# Fitting a minibinder to a GNAT acetyltransferase

How do you hold on to a protein surface that is largely polar? This site offered charged and hydroxyl-bearing side chains, with a tryptophan and a few aliphatic groups among them. A binder had to find nonpolar surface to cover without stranding polar groups away from water.

Our target was a GNAT acetyltransferase domain-containing protein from Microbulbifer: MIRRLITSDAERLQRLWMDTFSQAHPSLPLCYWRARLPDLHRCWGEETVLVYCSGGTDRADGMIATSKGGELTCLFVARALQGTGAGSDLLSGVLGTQPWLSVCVLEENLGARYFFQRHGFREHERRYCPVARQDQLLMHRAGRRSNLRTRA

We began with this 72-residue minibinder: MKEYKDIKVLSKKPDDGDNLYVRIKVDGKKYKLKIKNKNRMTLDDVKEAAKKAGLDMSISGLITVFIRAAKL

The predicted pose of the binder on its target:
């Protein structure tokens, strides 16, 4: 089930975010992500924020956020749900209103890079991130409608 | 949307109905927010409560209240 974010989701989503991002980024420890909790909080104010609930529960087990400009600023699911299609369900929930999206993924996050490639995203540019000591990949899911509007 | 530099949540009290009353201090002034849907509160519920109290709060301010409401 996919629904809107509510206040009771906050504590669990913070734990899931820290756990999943520290696991996905071997070079960035848990304390790095704990210090960046304000980044997660900013995602809660984005144009579109959806929460994934598994197994007929109302428990938050994942989240996606997209900005007005088509930036996917946040996507994660509980570790037990990775590989079950939960992330794909969240992505499908936002693609219905914005077929063109971009996302930034750190080089070492192989799981996310594979996930986005599988969903039609392609690497468009790289920029070195000094804090993470690795490249940040900007990936785009191409949308012909966006290209037509930028040419007009 | 107006950006306030100093937002502090002073107290929160649920009622017997569906409301959470939150007292806040914004740039030295005190306000009382009546936030609906206390058990399933969204960010929009916080925004509407702030508007009714005469505040056009920034996203960062709304998130601050939203997070503090989650710690009932």

Every structure and effect you will hear about was computed from a model of the interface, and none was measured. A script chose the substitutions, and each new design was compared with the best so far, which I will call the working design.

## The loop and the two helices

The first design combined M41P and L43K. The binder's M41, in a loop, lay against target T7 and shared a backbone hydrogen bond with it, while L43, in helix 1, only grazed target W44 and G45. The pair brought a large predicted loss, with no reliable binding pose. Proline lacks an amide hydrogen and restricts the backbone, so it may have disturbed the loop, but the lysine could also have been responsible.

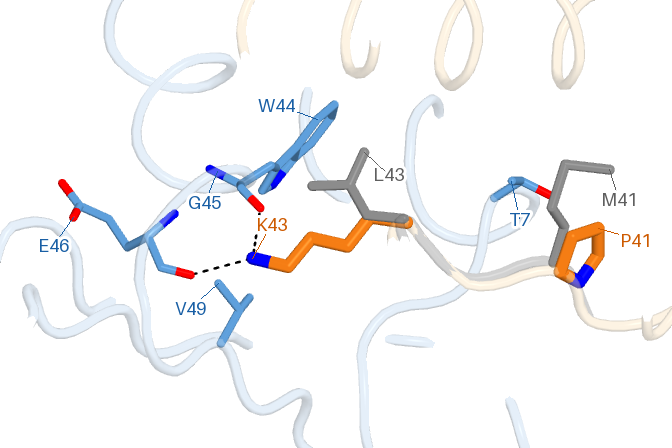
M41P and L43K near target T7, W44 and G45, with old side chains in gray, new ones in orange and target residues in blue. In every panel, a dashed line is a polar contact in that particular model; only those that persist from model to model count as bonds in the text.

Next came R40M with I67E. The binder's loop residue R40 formed a salt bridge with target D58 and rested on I6, close to the like charge of R3. I67, in helix 2, touched target H41 and W44. This was a far poorer predicted binder, and it could not be placed with confidence. Removing an ion pair and putting a carboxylate against aromatic rings were both plausible costs.

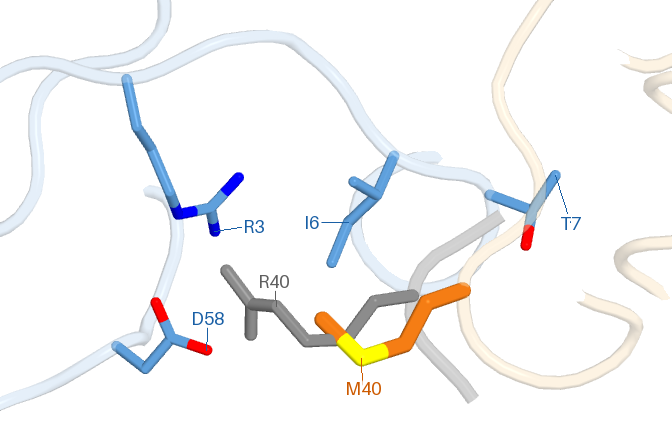
R40M beside target R3, I6, T7 and D58.

We then paired M41F, at the loop's contact with T7, with F66L. The binder's F66 reached from helix 2 across target L5, I6, T7 and W44. The design ranked far worse. Its pose was uncertain, so neither change could be singled out.

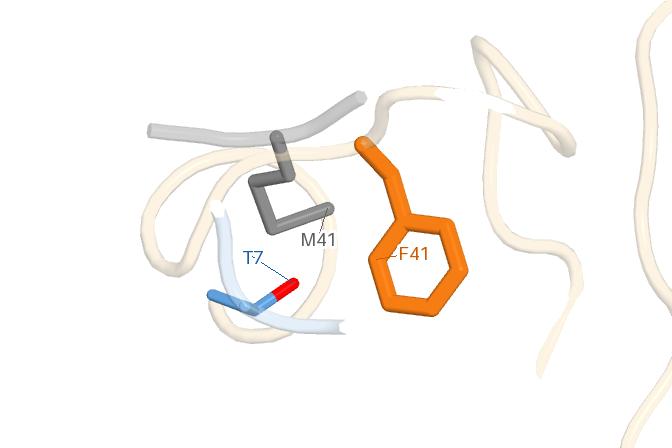
M41F next to target T7.

## Around the rim of the interface

M1P and A69I changed the binder's first residue, which had no stable target contact, and a helix 2 alanine that brushed T7. Together they were predicted to be advantageous. Neither new residue held a steady contact, and binder A70 lost its packing on T7, so the contacts did not explain the gain. Both substitutions entered the working design.

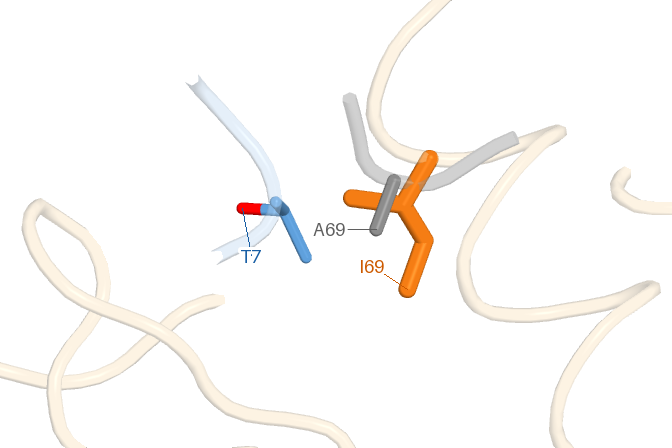
A69I near target T7.

M41F appeared again, now with L43V, altering the loop's contact with T7 and the light touch on W44 and G45. This combination was expected to reduce affinity. F41 kept the backbone hydrogen bond and the packing on T7, while V43 grazed only W44. Such small differences left the cause unclear.

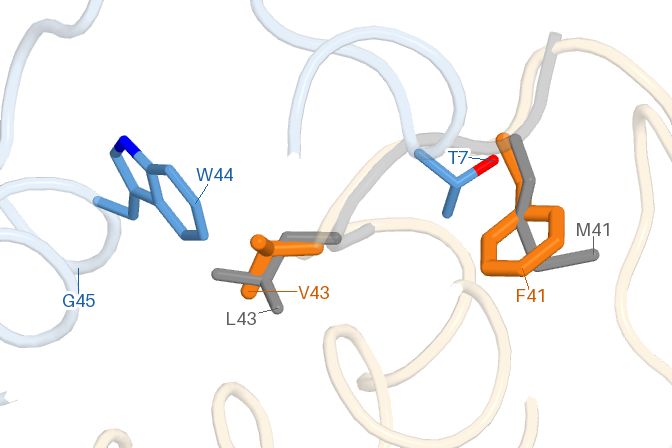
M41F and L43V with target T7, W44 and G45.

L62I changed a helix 2 residue that had no lasting contact with the target. The result was a predicted gain, and we carried it forward. I62 also stayed clear of the target, but binder L43 now sat against W44, which suggested an indirect adjustment in how the helices were presented.

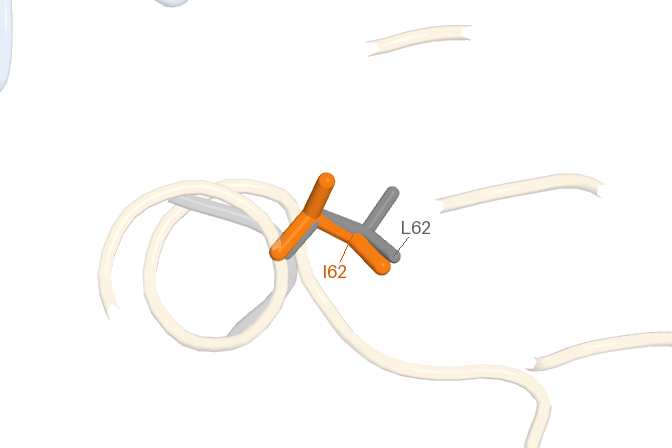
L62I, with no target residue close enough to be drawn.

## The faces toward W44 and D58

I67V shortened the side chain that met target H41 and W44. It was predicted to be tolerated, ranking about the same, and the working design kept isoleucine. Valine reached both rings, so the extra carbon apparently mattered little.

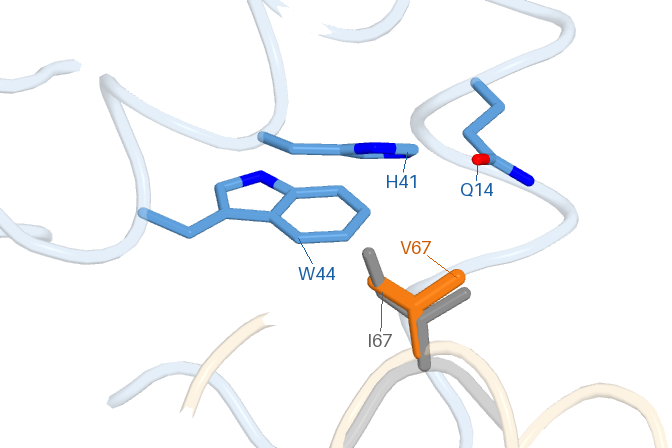
I67V among target Q14, H41 and W44.

R40Y replaced the arginine that paired with D58 and leaned on I6. The design ranked far worse. Tyrosine still covered I6, but the salt bridge was gone. Pairing with D58 was probably worth more than any relief from repulsion by R3.

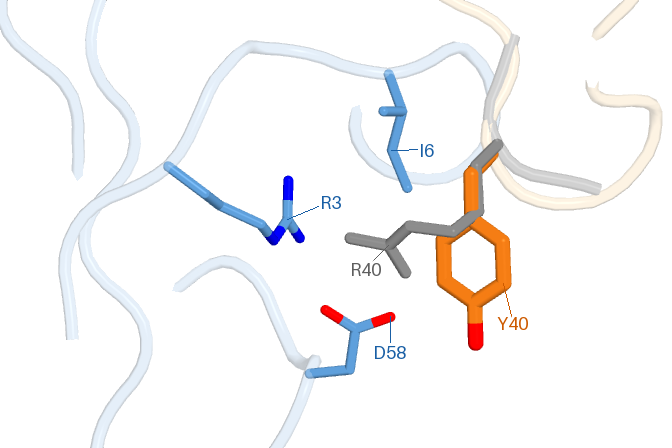
R40Y with target R3, I6 and D58.

With F66I, the ring spanning L5, I6, T7 and W44 became a branched aliphatic group. This was expected to reduce affinity sharply. I66 touched only T7. Binder I63 picked up W44 and M41 gained a hydrogen bond to T7, but binder D44 lost its salt bridge with target R4, and I67 left H41. Isoleucine seemed unable to cover the patch, and the surrounding contacts shifted.

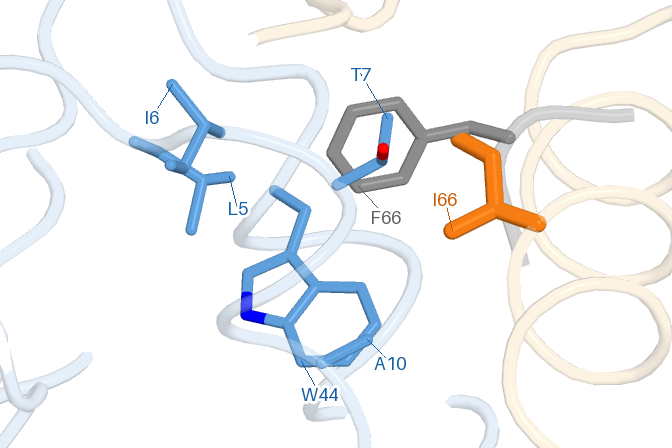
F66I facing target L5, I6, T7, A10 and W44.

M41F and A70V then enlarged two residues that had packed on T7 at the start, one from the loop and one from helix 2. The predicted loss was large, and no dependable pose emerged. Crowding around the threonine was one possibility, although neither substitution was tested alone.

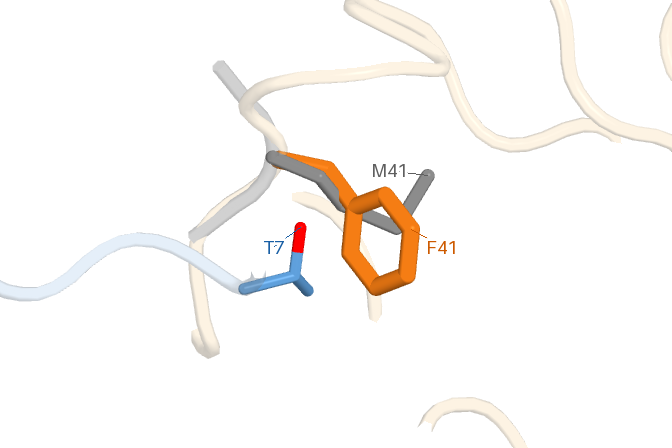
M41F beside target T7.

Another design joined F66L and I67H, changing the ring over L5, I6, T7 and W44 and its neighbor on H41 and W44. It was a much poorer predicted binder, with no settled position on the target. A smaller side chain next to a more polar one may have eroded the nonpolar face of helix 2.

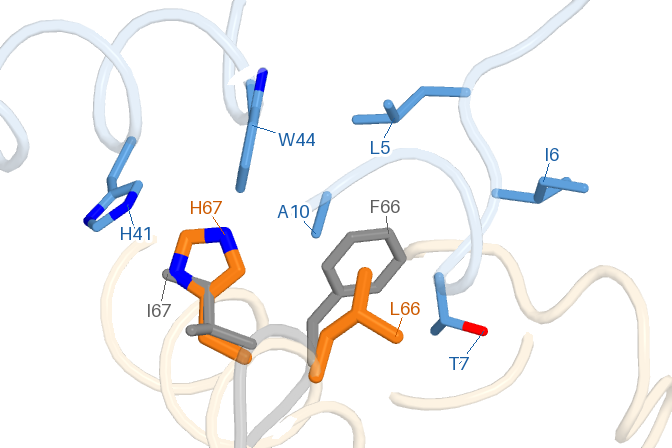
F66L and I67H, laid onto the earlier design's pose, with target L5, I6, T7, H41 and W44.

F66V put a small branched residue in place of that same broadly contacting ring. It ranked worse. Like isoleucine, valine retained only T7, while I63 gained W44 and the bridge from binder D44 to R4 disappeared. Lost coverage was again the likely cost, though it did not explain why valine suffered less than isoleucine.

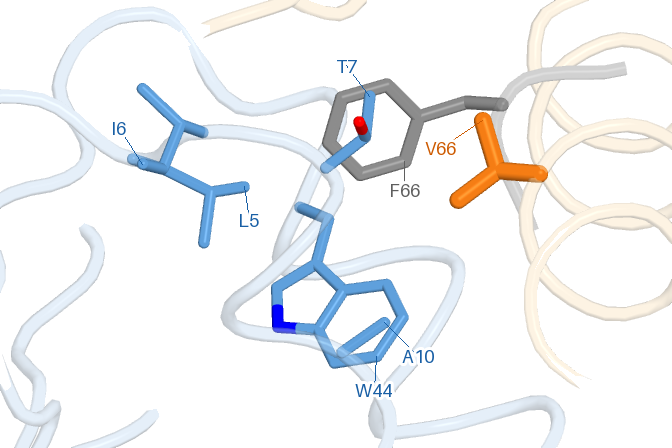
F66V facing target L5, I6, T7, A10 and W44.

What about a charge there? F66E exchanged the ring on L5, I6, T7 and W44 for a carboxylate. It was predicted to be severely damaging, and the model found no convincing pose. Glutamate presumably gave up the ring's coverage and was costly to shield from water.

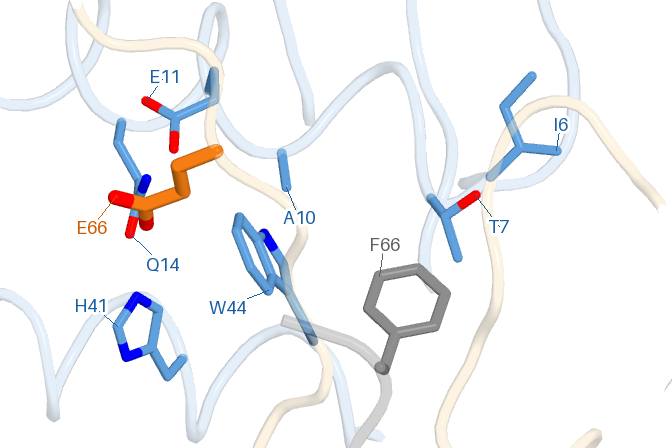
F66E, laid onto the earlier design's pose, with target I6, T7, E11, H41 and W44.

## Helix packing and the contacts around T7

V46I added a carbon to a helix 1 residue with no steady hold on the target. It was expected to enhance affinity, and it joined the working design. I46 made no stable contact itself. However, binder I63 gained target G45, I69 gained T7 and L72 gained A10, while L43 and I67 came off W44. A change in the binder's internal packing may have reseated helix 2.

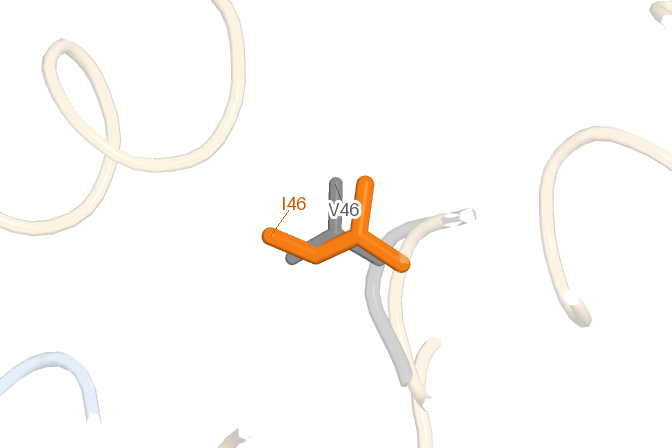
V46I, with no target residue within drawing range.

I59M and A70G altered helix 2 where it met G45 and T7, respectively. The pair gave a predicted loss. M59 still lay on G45, but G70 scarcely reached T7. I67 regained W44, whereas I63 left G45 and L72 left A10 and E11. Glycine may have loosened the end of the helix, although methionine's share was unknown.

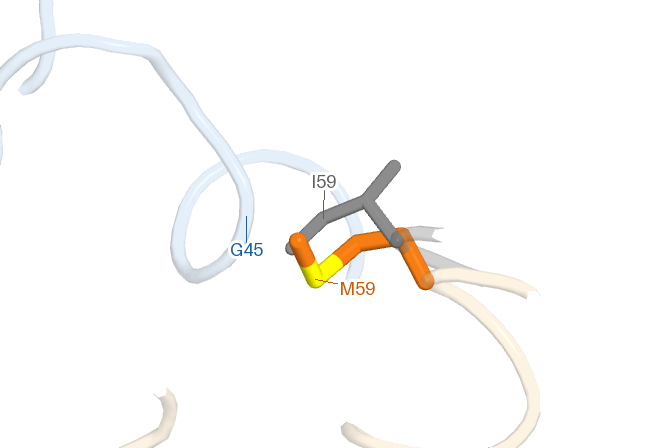
I59M next to target G45.

M41R placed a positive charge at the loop position that packed on T7 and bonded to its backbone. The design ranked far worse. Arginine preserved both interactions and even added a hydrogen bond to T7, so the contacts alone did not account for the loss. Partly burying its charge may have cost more than that bond returned.

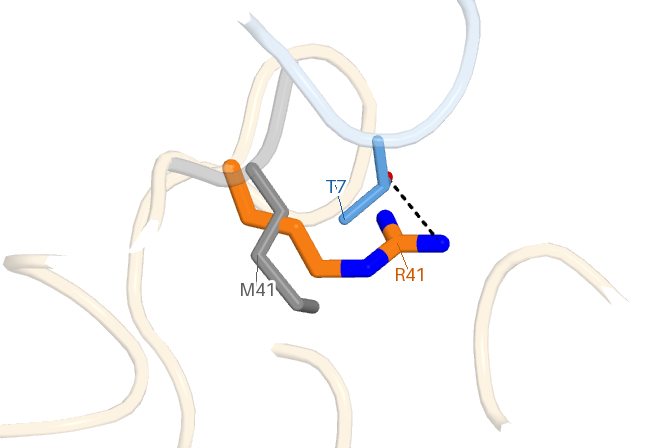
M41R beside target T7.

## What the site asked for

The best design carried M1P, V46I, L62I and A69I: PKEYKDIKVLSKKPDDGDNLYVRIKVDGKKYKLKIKNKNRMTLDDIKEAAKKAGLDMSISGIITVFIRIAKL

It was a far better predicted binder than the start, with a confidently modelled interface. Among its substitutions, only I69 ended up packing on the target.

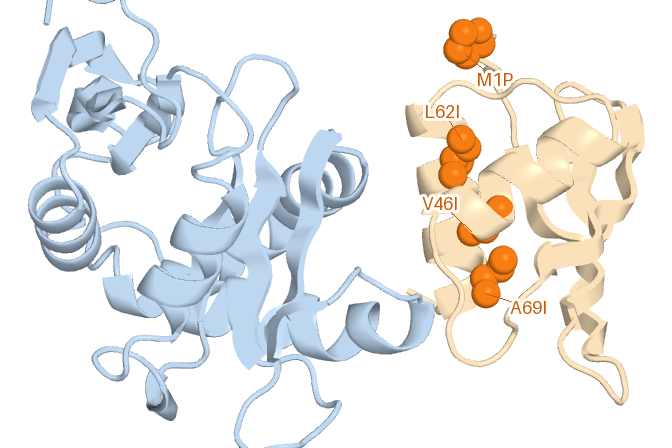
The final complex, with the target in pale blue, the binder in pale orange and the side chains that differ from the start as orange spheres.

So what did the predictions favor? They favored phenylalanine at binder position 66, spread over target L5, I6, T7 and W44, and arginine at 40, paired with D58. They favored methionine at 41, packed on T7 and bonded to its backbone, with either isoleucine or valine at 67, toward H41.

Around those positions, the best model paired binder D44 with R4 and used nonpolar side chains at 59, 63, 69, 70 and 72 to cover G45, H41, T7 and the helix bearing A10. Most of these were never varied alone, so their preferences were less certain.

The predictions argued against shrinking or charging position 66, removing the charge at 40, or adding one at 41. The gains came from keeping those contacts and making modest changes outside them, notably isoleucine at 46 and 62.